# Side-chain substitutions in a minibinder against a Streptomyces STAS domain-containing protein

The target is a STAS domain-containing protein from Streptomyces.

Target sequence: MLLSHLFDGGVLIVRLHEGLDVGTRGAAVWEFEALLGSYRPRTVVMELPPAAGAAVVSTVLRAERLCRAAGASLALVARHLSEAQGALRSHGLEVHATASQAIQSVESARSDADRDAAAA

Starting minibinder sequence: MSRGWLDSSSPEWLERLLRRAFRAFAAMSPEEREAVLAANPNARAAWERVEALGLEAYIREVVNSTPEQRAFGFALMDAMDDVRDRQ

Predicted complex (target, then binder):
Amino acid sequence: MLLSHLFDGGVLIVRLHEGLDVGTRGAAVWEFEALLGSYRPRTVVMELPPAAGAAVVSTVLRAERLCRAAGASLALVARHLSEAQGALRSHGLEVHATASQAIQSVESARSDADRDAAAA
Amino acid sequence: MSRGWLDSSSPEWLERLLRRAFRAFAAMSPEEREAVLAANPNARAAWERVEALGLEAYIREVVNSTPEQRAFGFALMDAMDDVRDRQ
């Protein structure tokens, strides 16, 4: 109801469902933390619901902190325009139109970091 | 890739989630617990209910309740997240 997920090839894909609101946000974040612990992904792709509002924004920001602590990269997907995209971008997070674009963005950034580390 | 989407929706999942969260809260220091309870009045109400009933009876009450009644249990999770966000 709150989340659904897939895991393949080190990538955890999580869909946030429209039932996510202020009253269910705590449960969603705690479930996401459990998924990180179970799968230990290198990359998380998080798909926003169609009418994402403030509760979704706060859930994503909490999820981003959890990903950082776990050493996972986070990429966001939204298929529809919503005010959540602007709010997330104001926090320095990119939002992509498709999961493929999101994964490619994370893989490009990881490759650049590997080159920088090797040069040092 | 999409051949097996898994949903977080079962009563057993909710029981495990609640148990994990409330046990984590109970393991905090008194100072940390008070910070959590101060962050959200519904979290304080939930903890007071746990103290009155015991954790397992509280979980049964919440699992068998309406979505609105479950909001008190979820409020503790949210309050713990809020306190972590302040670091």

All structures and binding effects described here are computed predictions, and none has been measured.

(1) The first mutant, D85Y, leaves predicted affinity essentially unchanged. In the starting design, Asp85 on the binder's fifth helix forms salt bridges with target Arg62 and Arg65. Tyr85 instead lies against these arginines and target Leu66, and its backbone hydrogen-bonds to Arg65. Aromatic rings pack well against arginine, which may offset the lost charge pairing. The starting design remains the template, the best design so far, from which each mutant is made and with which it is compared.

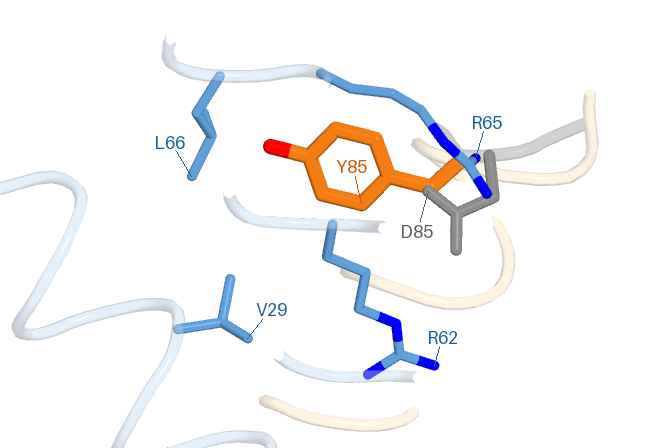
The D85Y swap, with the old side chain in gray, the new one in orange, and target Val29, Arg62, Arg65 and Leu66 in blue. Dashes in these pictures mark polar contacts in a single prediction; the discussion ignores those that don't recur across predictions.

(2) With D85I, predicted affinity falls sharply. The mutant cannot be placed reliably on the target, so its contacts are unknown. Isoleucine offers target Arg62 and Arg65 neither the negative charge of aspartate nor the flat ring of tyrosine, which may explain why it fares so differently. The swap is discarded.

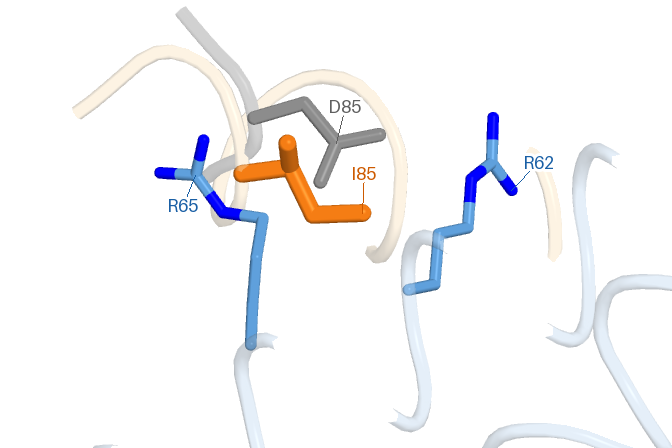
The D85I swap beside target Arg62 and Arg65.

(3) The combination D7S+S9A+R20I+R84E is computed to be strongly unfavorable, and it yields no dependable model of the complex. Of the binder residues replaced, only Arg20 in the first helix is firmly engaged, resting against target Trp30 and hydrogen-bonding to its backbone. Asp7 and Arg84 merely graze the target, and Ser9 has no persistent contact. Loss of Arg20 is a plausible cause, although this mutant cannot separate the swaps.

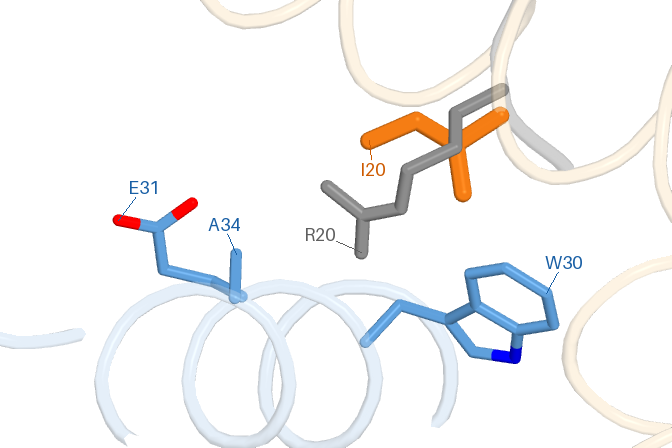
The R20I swap, overlaid on the template's pose, with target Trp30, Glu31 and Ala34.

(4) Predicted binding is weaker for D82Y. Asp82, on the binder's fifth helix, pairs with target Arg62, whereas Tyr82 finds no lasting partner. Nearby, binder Asp78 loses its salt bridge to Arg62 and binder Asp81 its hydrogen bond to target Trp30. The bulky ring appears to unsettle this polar network, and new packing elsewhere, including binder Arg84 against Trp30, does not make up the difference.

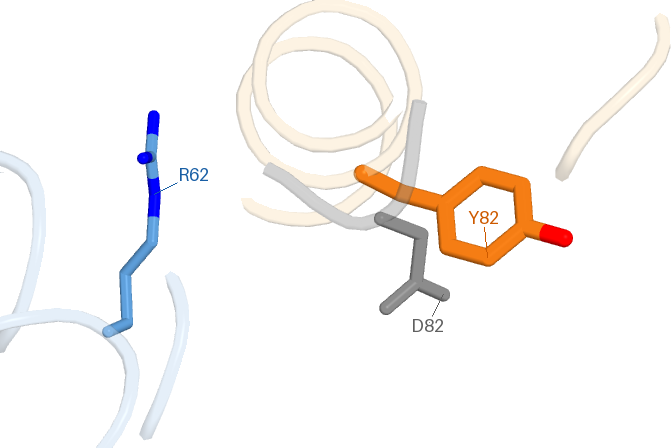
The D82Y swap and target Arg62.

(5) M1L is expected to reduce affinity greatly. The binder's Met1 lies in the N-terminal loop and has no sustained contact with the target, yet this conservative swap leaves the binding mode unresolved. The contacts do not explain the result, and the starting design is still the template.

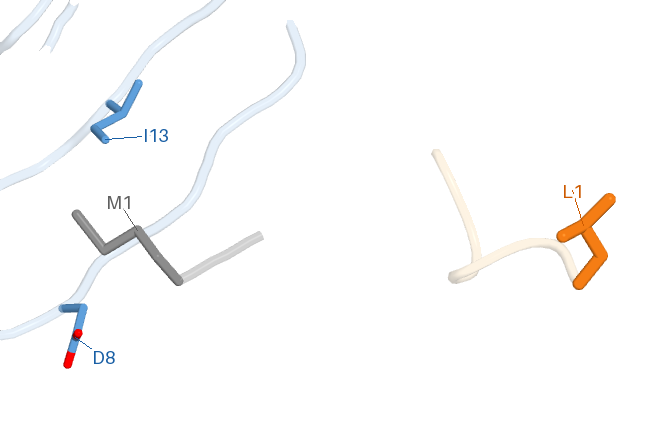
The M1L swap, superimposed on the template's pose, with target Asp8 and Ile13.

(6) With D81N, predicted affinity rises sharply. Asp81, on the binder's fifth helix, packs against target Val29 and Arg62, hydrogen-bonds to Trp30 and forms a salt bridge with Arg62. Asn81 gives up the salt bridge but keeps the rest, and binder Ser9, Trp13 and Asp78 gain packing against target Met1, Leu2 and Gly26, respectively. Since binder Asp78, Asp82 and Asp85 already pair with Arg62, a neutral amide may relieve crowding of negative charge and cost less to bury beside Val29. This mutant becomes the template.

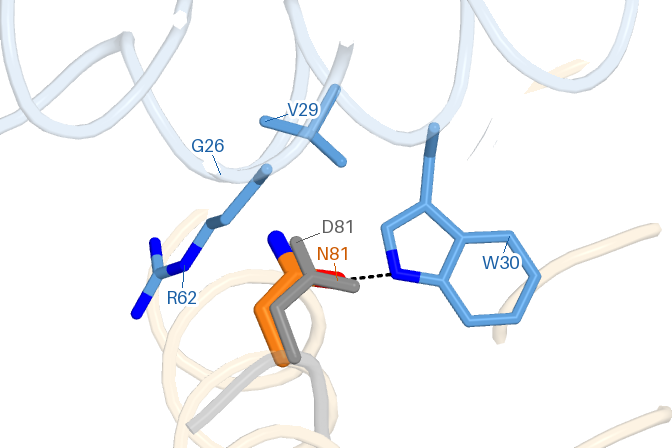
The D81N swap among target Gly26, Val29, Trp30 and Arg62.

(7) D78E, about a turn earlier on the same helix, is computed to be favorable. Like the aspartate, Glu78 lies against target Arg25 and Gly26 and forms salt bridges with Arg25 and Arg62. The difference appears at binder Asn81, which gains a hydrogen bond to the backbone of target Gly26. The longer acid may reach the arginines while letting the helix settle into a better position. The swap joins D81N in the template.

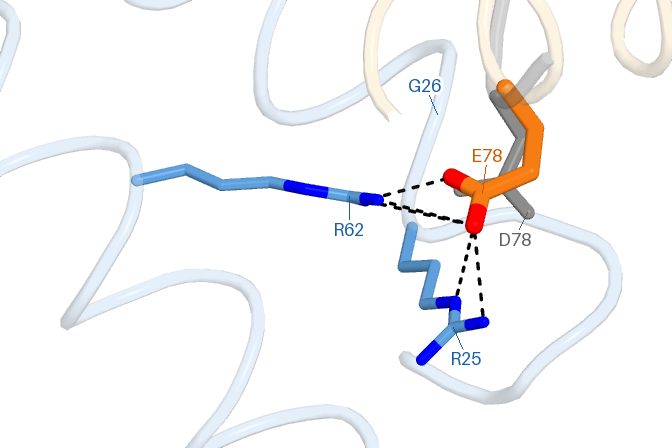
The D78E swap with target Arg25, Gly26 and Arg62.

(8) Predicted affinity holds about level with L6I. Leu6 belongs to the binder's strand, which pairs with a target strand at His5. Ile6 preserves the main-chain pairing and the packing against His5, although a further hydrogen bond from its backbone to that residue is absent. An interaction that rests largely on the backbone probably accommodates either isomer. The template keeps Leu6.

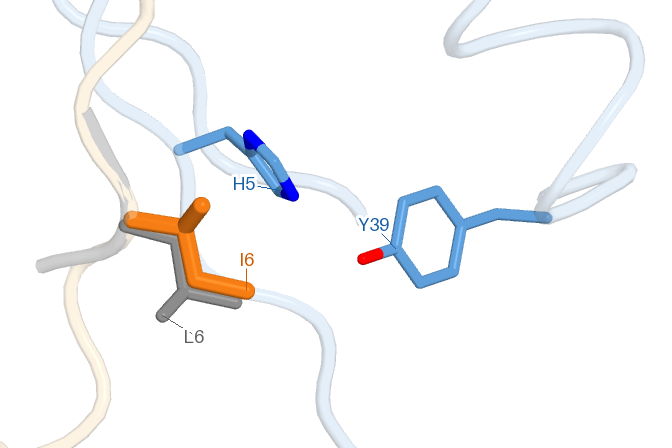
The L6I swap near target His5 and Tyr39.

(9) For G4S+D7L+L17V+N81T, predicted binding is much weaker, and no reliable bound arrangement emerges. In the template, Gly4 only brushes the target, Asp7 hydrogen-bonds to target Ser4, and Leu17 fits against target Ala27, Trp30 and Glu31. Valine would shorten that packing side chain, while threonine may be unable to reproduce the hydrogen bonds from binder Asn81 to target Gly26 and Trp30. Both are also β-branched residues placed in helices, but no single swap can be blamed.

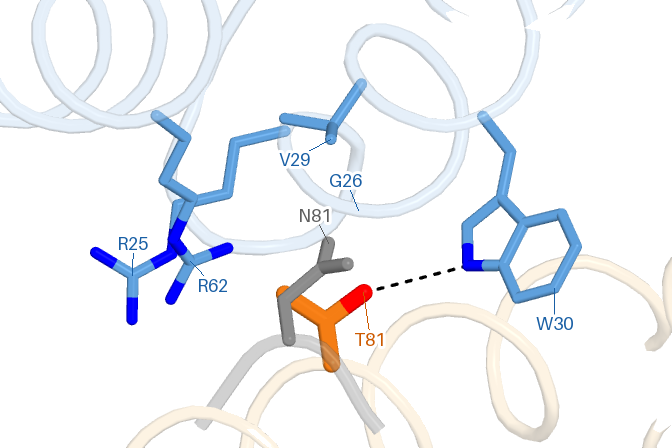
The N81T swap with target Arg25, Gly26, Val29, Trp30 and Arg62.

(10) R20T produces a large decrease in predicted affinity. The template's Arg20 extends across target Trp30 and Ala34, hydrogen-bonds to the Trp30 backbone and forms a salt bridge with target Glu33. Thr20 scarcely reaches Trp30. Binder Asp7 also loses its hydrogen bond to target Ser4, and binder Trp13 its packing against target Leu2. The position appears to need length and a positive, hydrogen-bonding tip, which the isoleucine in mutant 3 also lacks.

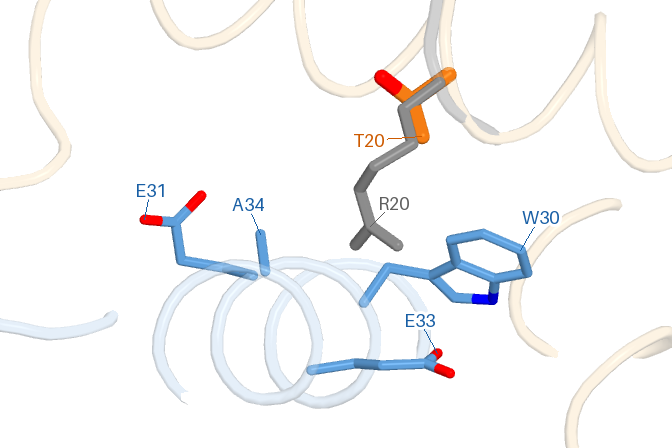
The R20T swap facing target Trp30, Glu31, Glu33 and Ala34.

(11) L6G+W13R+E78D+M80R is expected to reduce affinity severely. The mutant's placement is uncertain, so only the former contacts offer clues. Glycine removes the side chain that meets target His5 and may loosen the binder's strand. The arginines replace Trp13, which contacts target Leu2 and Glu31, and Met80, which lies against target Trp30. E78D reverses the favorable swap of mutant 7, though its share of this loss is unknown.

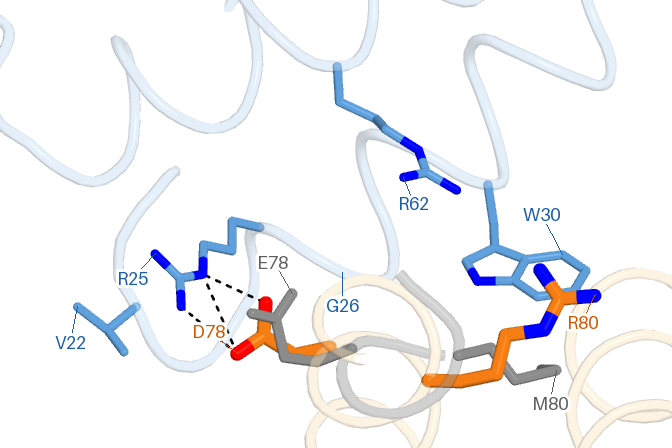
The E78D and M80R swaps with target Val22, Arg25, Gly26, Trp30 and Arg62.

(12) Predicted affinity increases with L6I+S65G+A71K+D82E. Ile6 maintains the pairing with target His5, and binder Ser8 gains a main-chain hydrogen bond with target Leu2. Binder positions 65 and 71 have no stable target contact before or after, while Glu82 only skims target Arg25 and Arg62, giving up the salt bridge made by Asp82. The extended strand pairing may contribute, but the gain cannot be assigned to one swap, and L6I alone is neutral in mutant 8. All four swaps are carried into the new template.

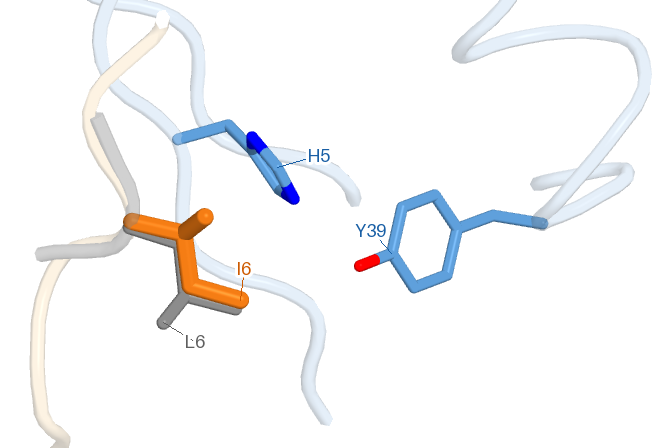
The L6I swap of this combined mutant, with target His5 and Tyr39.

(13) The charge reversal D85R is computed to be highly unfavorable. It removes the salt bridges from binder Asp85 to target Arg62 and Arg65 and brings a positive charge close to Arg62. Binder Glu82 now pairs with Arg62, evidently without compensating. Repulsion is a likely cause. Together with mutants 1 and 2, this suggests that position 85 must complement the arginines, whether by opposite charge or by aromatic packing.

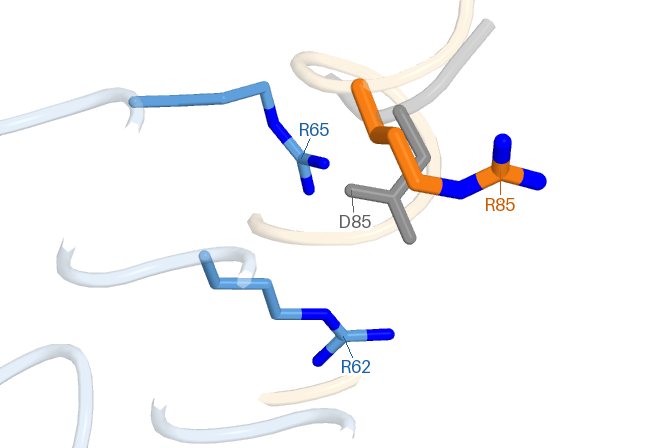
The D85R swap opposite target Arg62 and Arg65.

(14) With I6H+F74Y+N81Y+D85Y, predicted affinity falls steeply, and the complex cannot be modelled with confidence. The swaps alter the binder's contact with target His5, the packing of Phe74 against target Thr24 and Ala27, and the residues facing target Arg62. Tyrosine may be too large for the space that binder Asn81 occupies among target Gly26, Val29 and Trp30. D85Y alone is tolerated in the starting design, which points tentatively to the other swaps or to their combination.

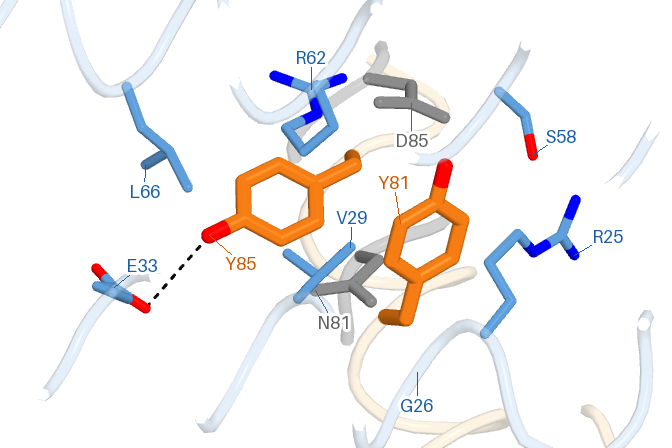
The N81Y and D85Y swaps with target Arg25, Gly26, Val29, Glu33, Ser58, Arg62 and Leu66.

(15) Predicted affinity decreases with A24L. Ala24 lies on the binder's first helix against target Trp30, and Leu24 touches the same residue without adding a partner. The contacts alone therefore do not account for the decrease. One possibility is that the indole is already closely surrounded, leaving little room for a larger side chain. Ala24 is retained.

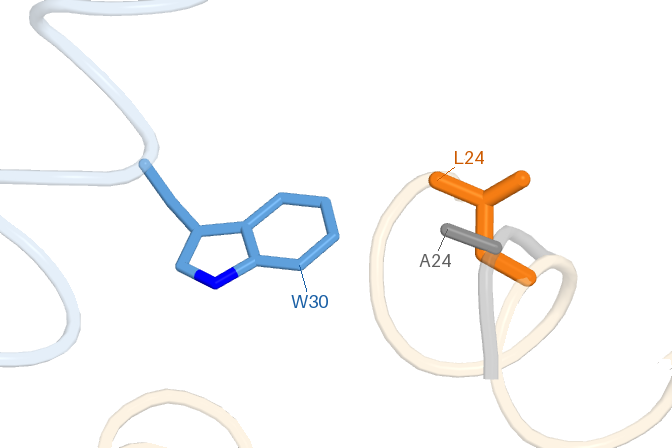
The A24L swap against target Trp30.

(16) W13R+K71E+A75S+M80Q is expected to reduce affinity. Arg13 forms a salt bridge with target Glu31 but lacks the tryptophan's packing against Glu31 and Leu2. Glu71 touches target Gly23 while approaching the like-charged Asp21, Ser75 stays off the interface, and Gln80 still meets target Trp30. Binder Ser8 loses its main-chain bond with Leu2, although Ser8 and Ser9 find other hydrogen bonds to the target backbone. Lost aromatic packing and charge repulsion may both contribute, and the template is unchanged.

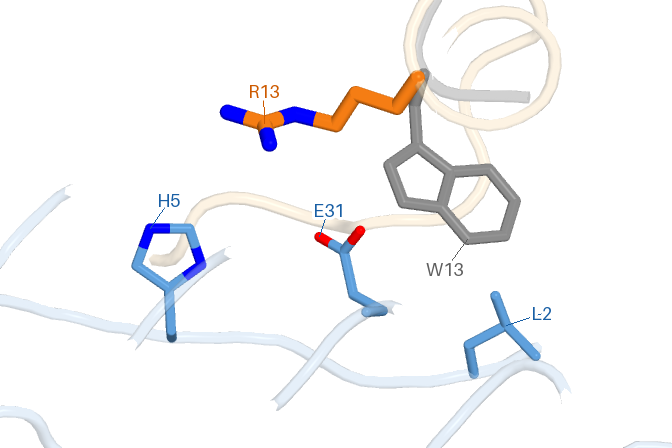
The W13R swap with target Leu2, His5 and Glu31.

(17) W5M makes no appreciable difference to predicted binding. Trp5, just before the binder's strand, covers target Ser4, His5, Leu6, Ile13 and Arg15. Met5 retains all of these except Ile13, and binder Ser2 gains a hydrogen bond to Arg15. A long, flexible nonpolar side chain thus seems an adequate substitute on this sheet surface, but the template keeps Trp5.

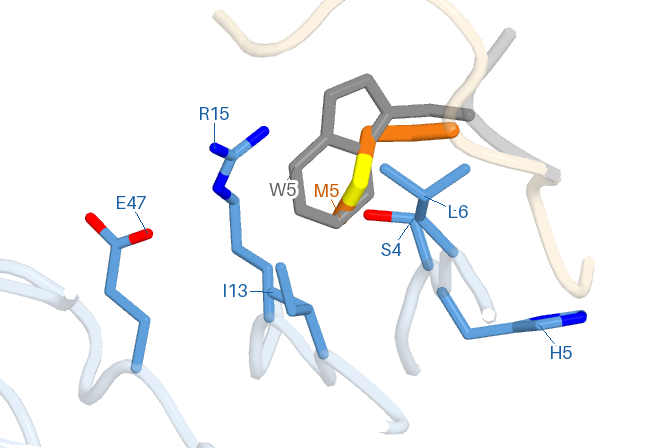
The W5M swap over target Ser4, His5, Leu6, Ile13, Arg15 and Glu47.

(18) Predicted binding is far weaker for W5I+D7Y+A21L+E78Y, and the binder sits differently on the target. Ile5 makes only glancing contact with target Ser4 and His5, Tyr7 lies against target Met1, Ser4 and His17, and Leu21 loses the contact that Ala21 makes with target Trp30. Tyr78 gives up the salt bridges to target Arg25 and Arg62, instead hydrogen-bonding to Trp30 and touching Glu33. Because the binder has moved, these changes cannot be read as the effects of individual swaps.

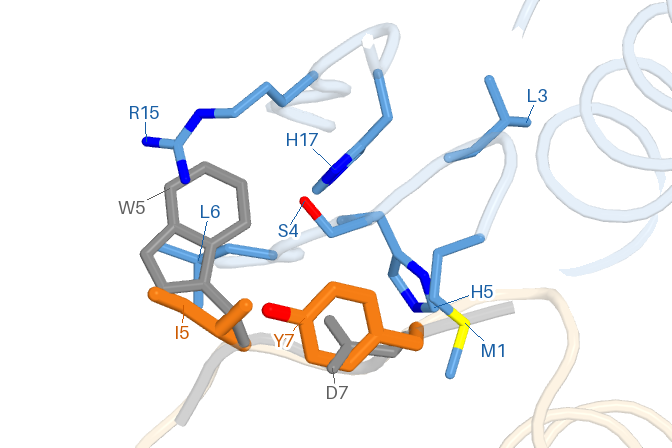
The W5I and D7Y swaps with target Met1, Leu3, Ser4, His5, Leu6, Arg15 and His17.

The best design overall is mutant 12, which carries L6I+S65G+A71K+D78E+D81N+D82E relative to the start. Its predicted binding is much stronger than that of the starting design, and its interface is modelled with confidence.

Final sequence: MSRGWIDSSSPEWLERLLRRAFRAFAAMSPEEREAVLAANPNARAAWERVEALGLEAYIREVVNGTPEQRKFGFALMEAMNEVRDRQ

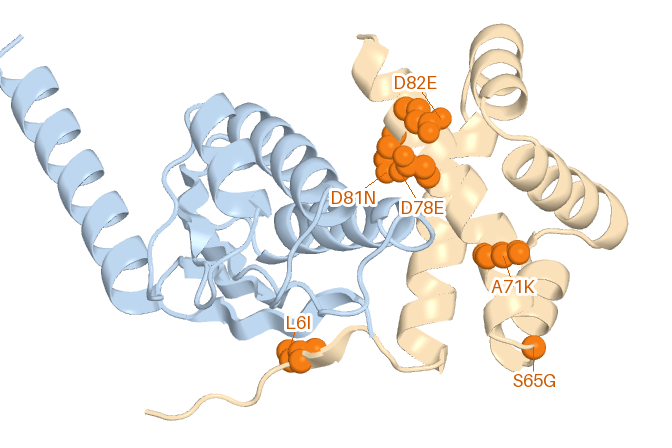
The final complex, with the target in pale blue, the binder in pale orange and the side chains that differ from the start as orange spheres.

The predictions favor a binder that engages three regions of this target. Along the target's N-terminal strand, binder Ile6 and Ser8 pair through the backbone with Leu2, Leu3 and His5. Leucine serves about as well as isoleucine at position 6, and methionine about as well as tryptophan at position 5. Binder Trp13 spans target Leu2 and Glu31, although its contribution is never tested alone.

Around target Trp30, the favored design presents a close-fitting, largely nonpolar surface of Leu17, Ala21, Ala24, Met77 and Met80, with Phe74 against nearby target Thr24 and Ala27. Position 24 is better kept small. Position 20 favors arginine, which reaches both the Trp30 backbone and target Glu33.

At the basic patch of target Arg25, Arg62 and Arg65, the predictions favor glutamate at binder position 78, neutral asparagine at 81, and aspartate at 85, where tyrosine is also tolerated in the starting design. They disfavor isoleucine or arginine at 85 and tyrosine at 82. Negative charge suits this patch only in particular places, since the largest predicted gain comes from removing the charge at position 81 while preserving its shape and hydrogen bonding.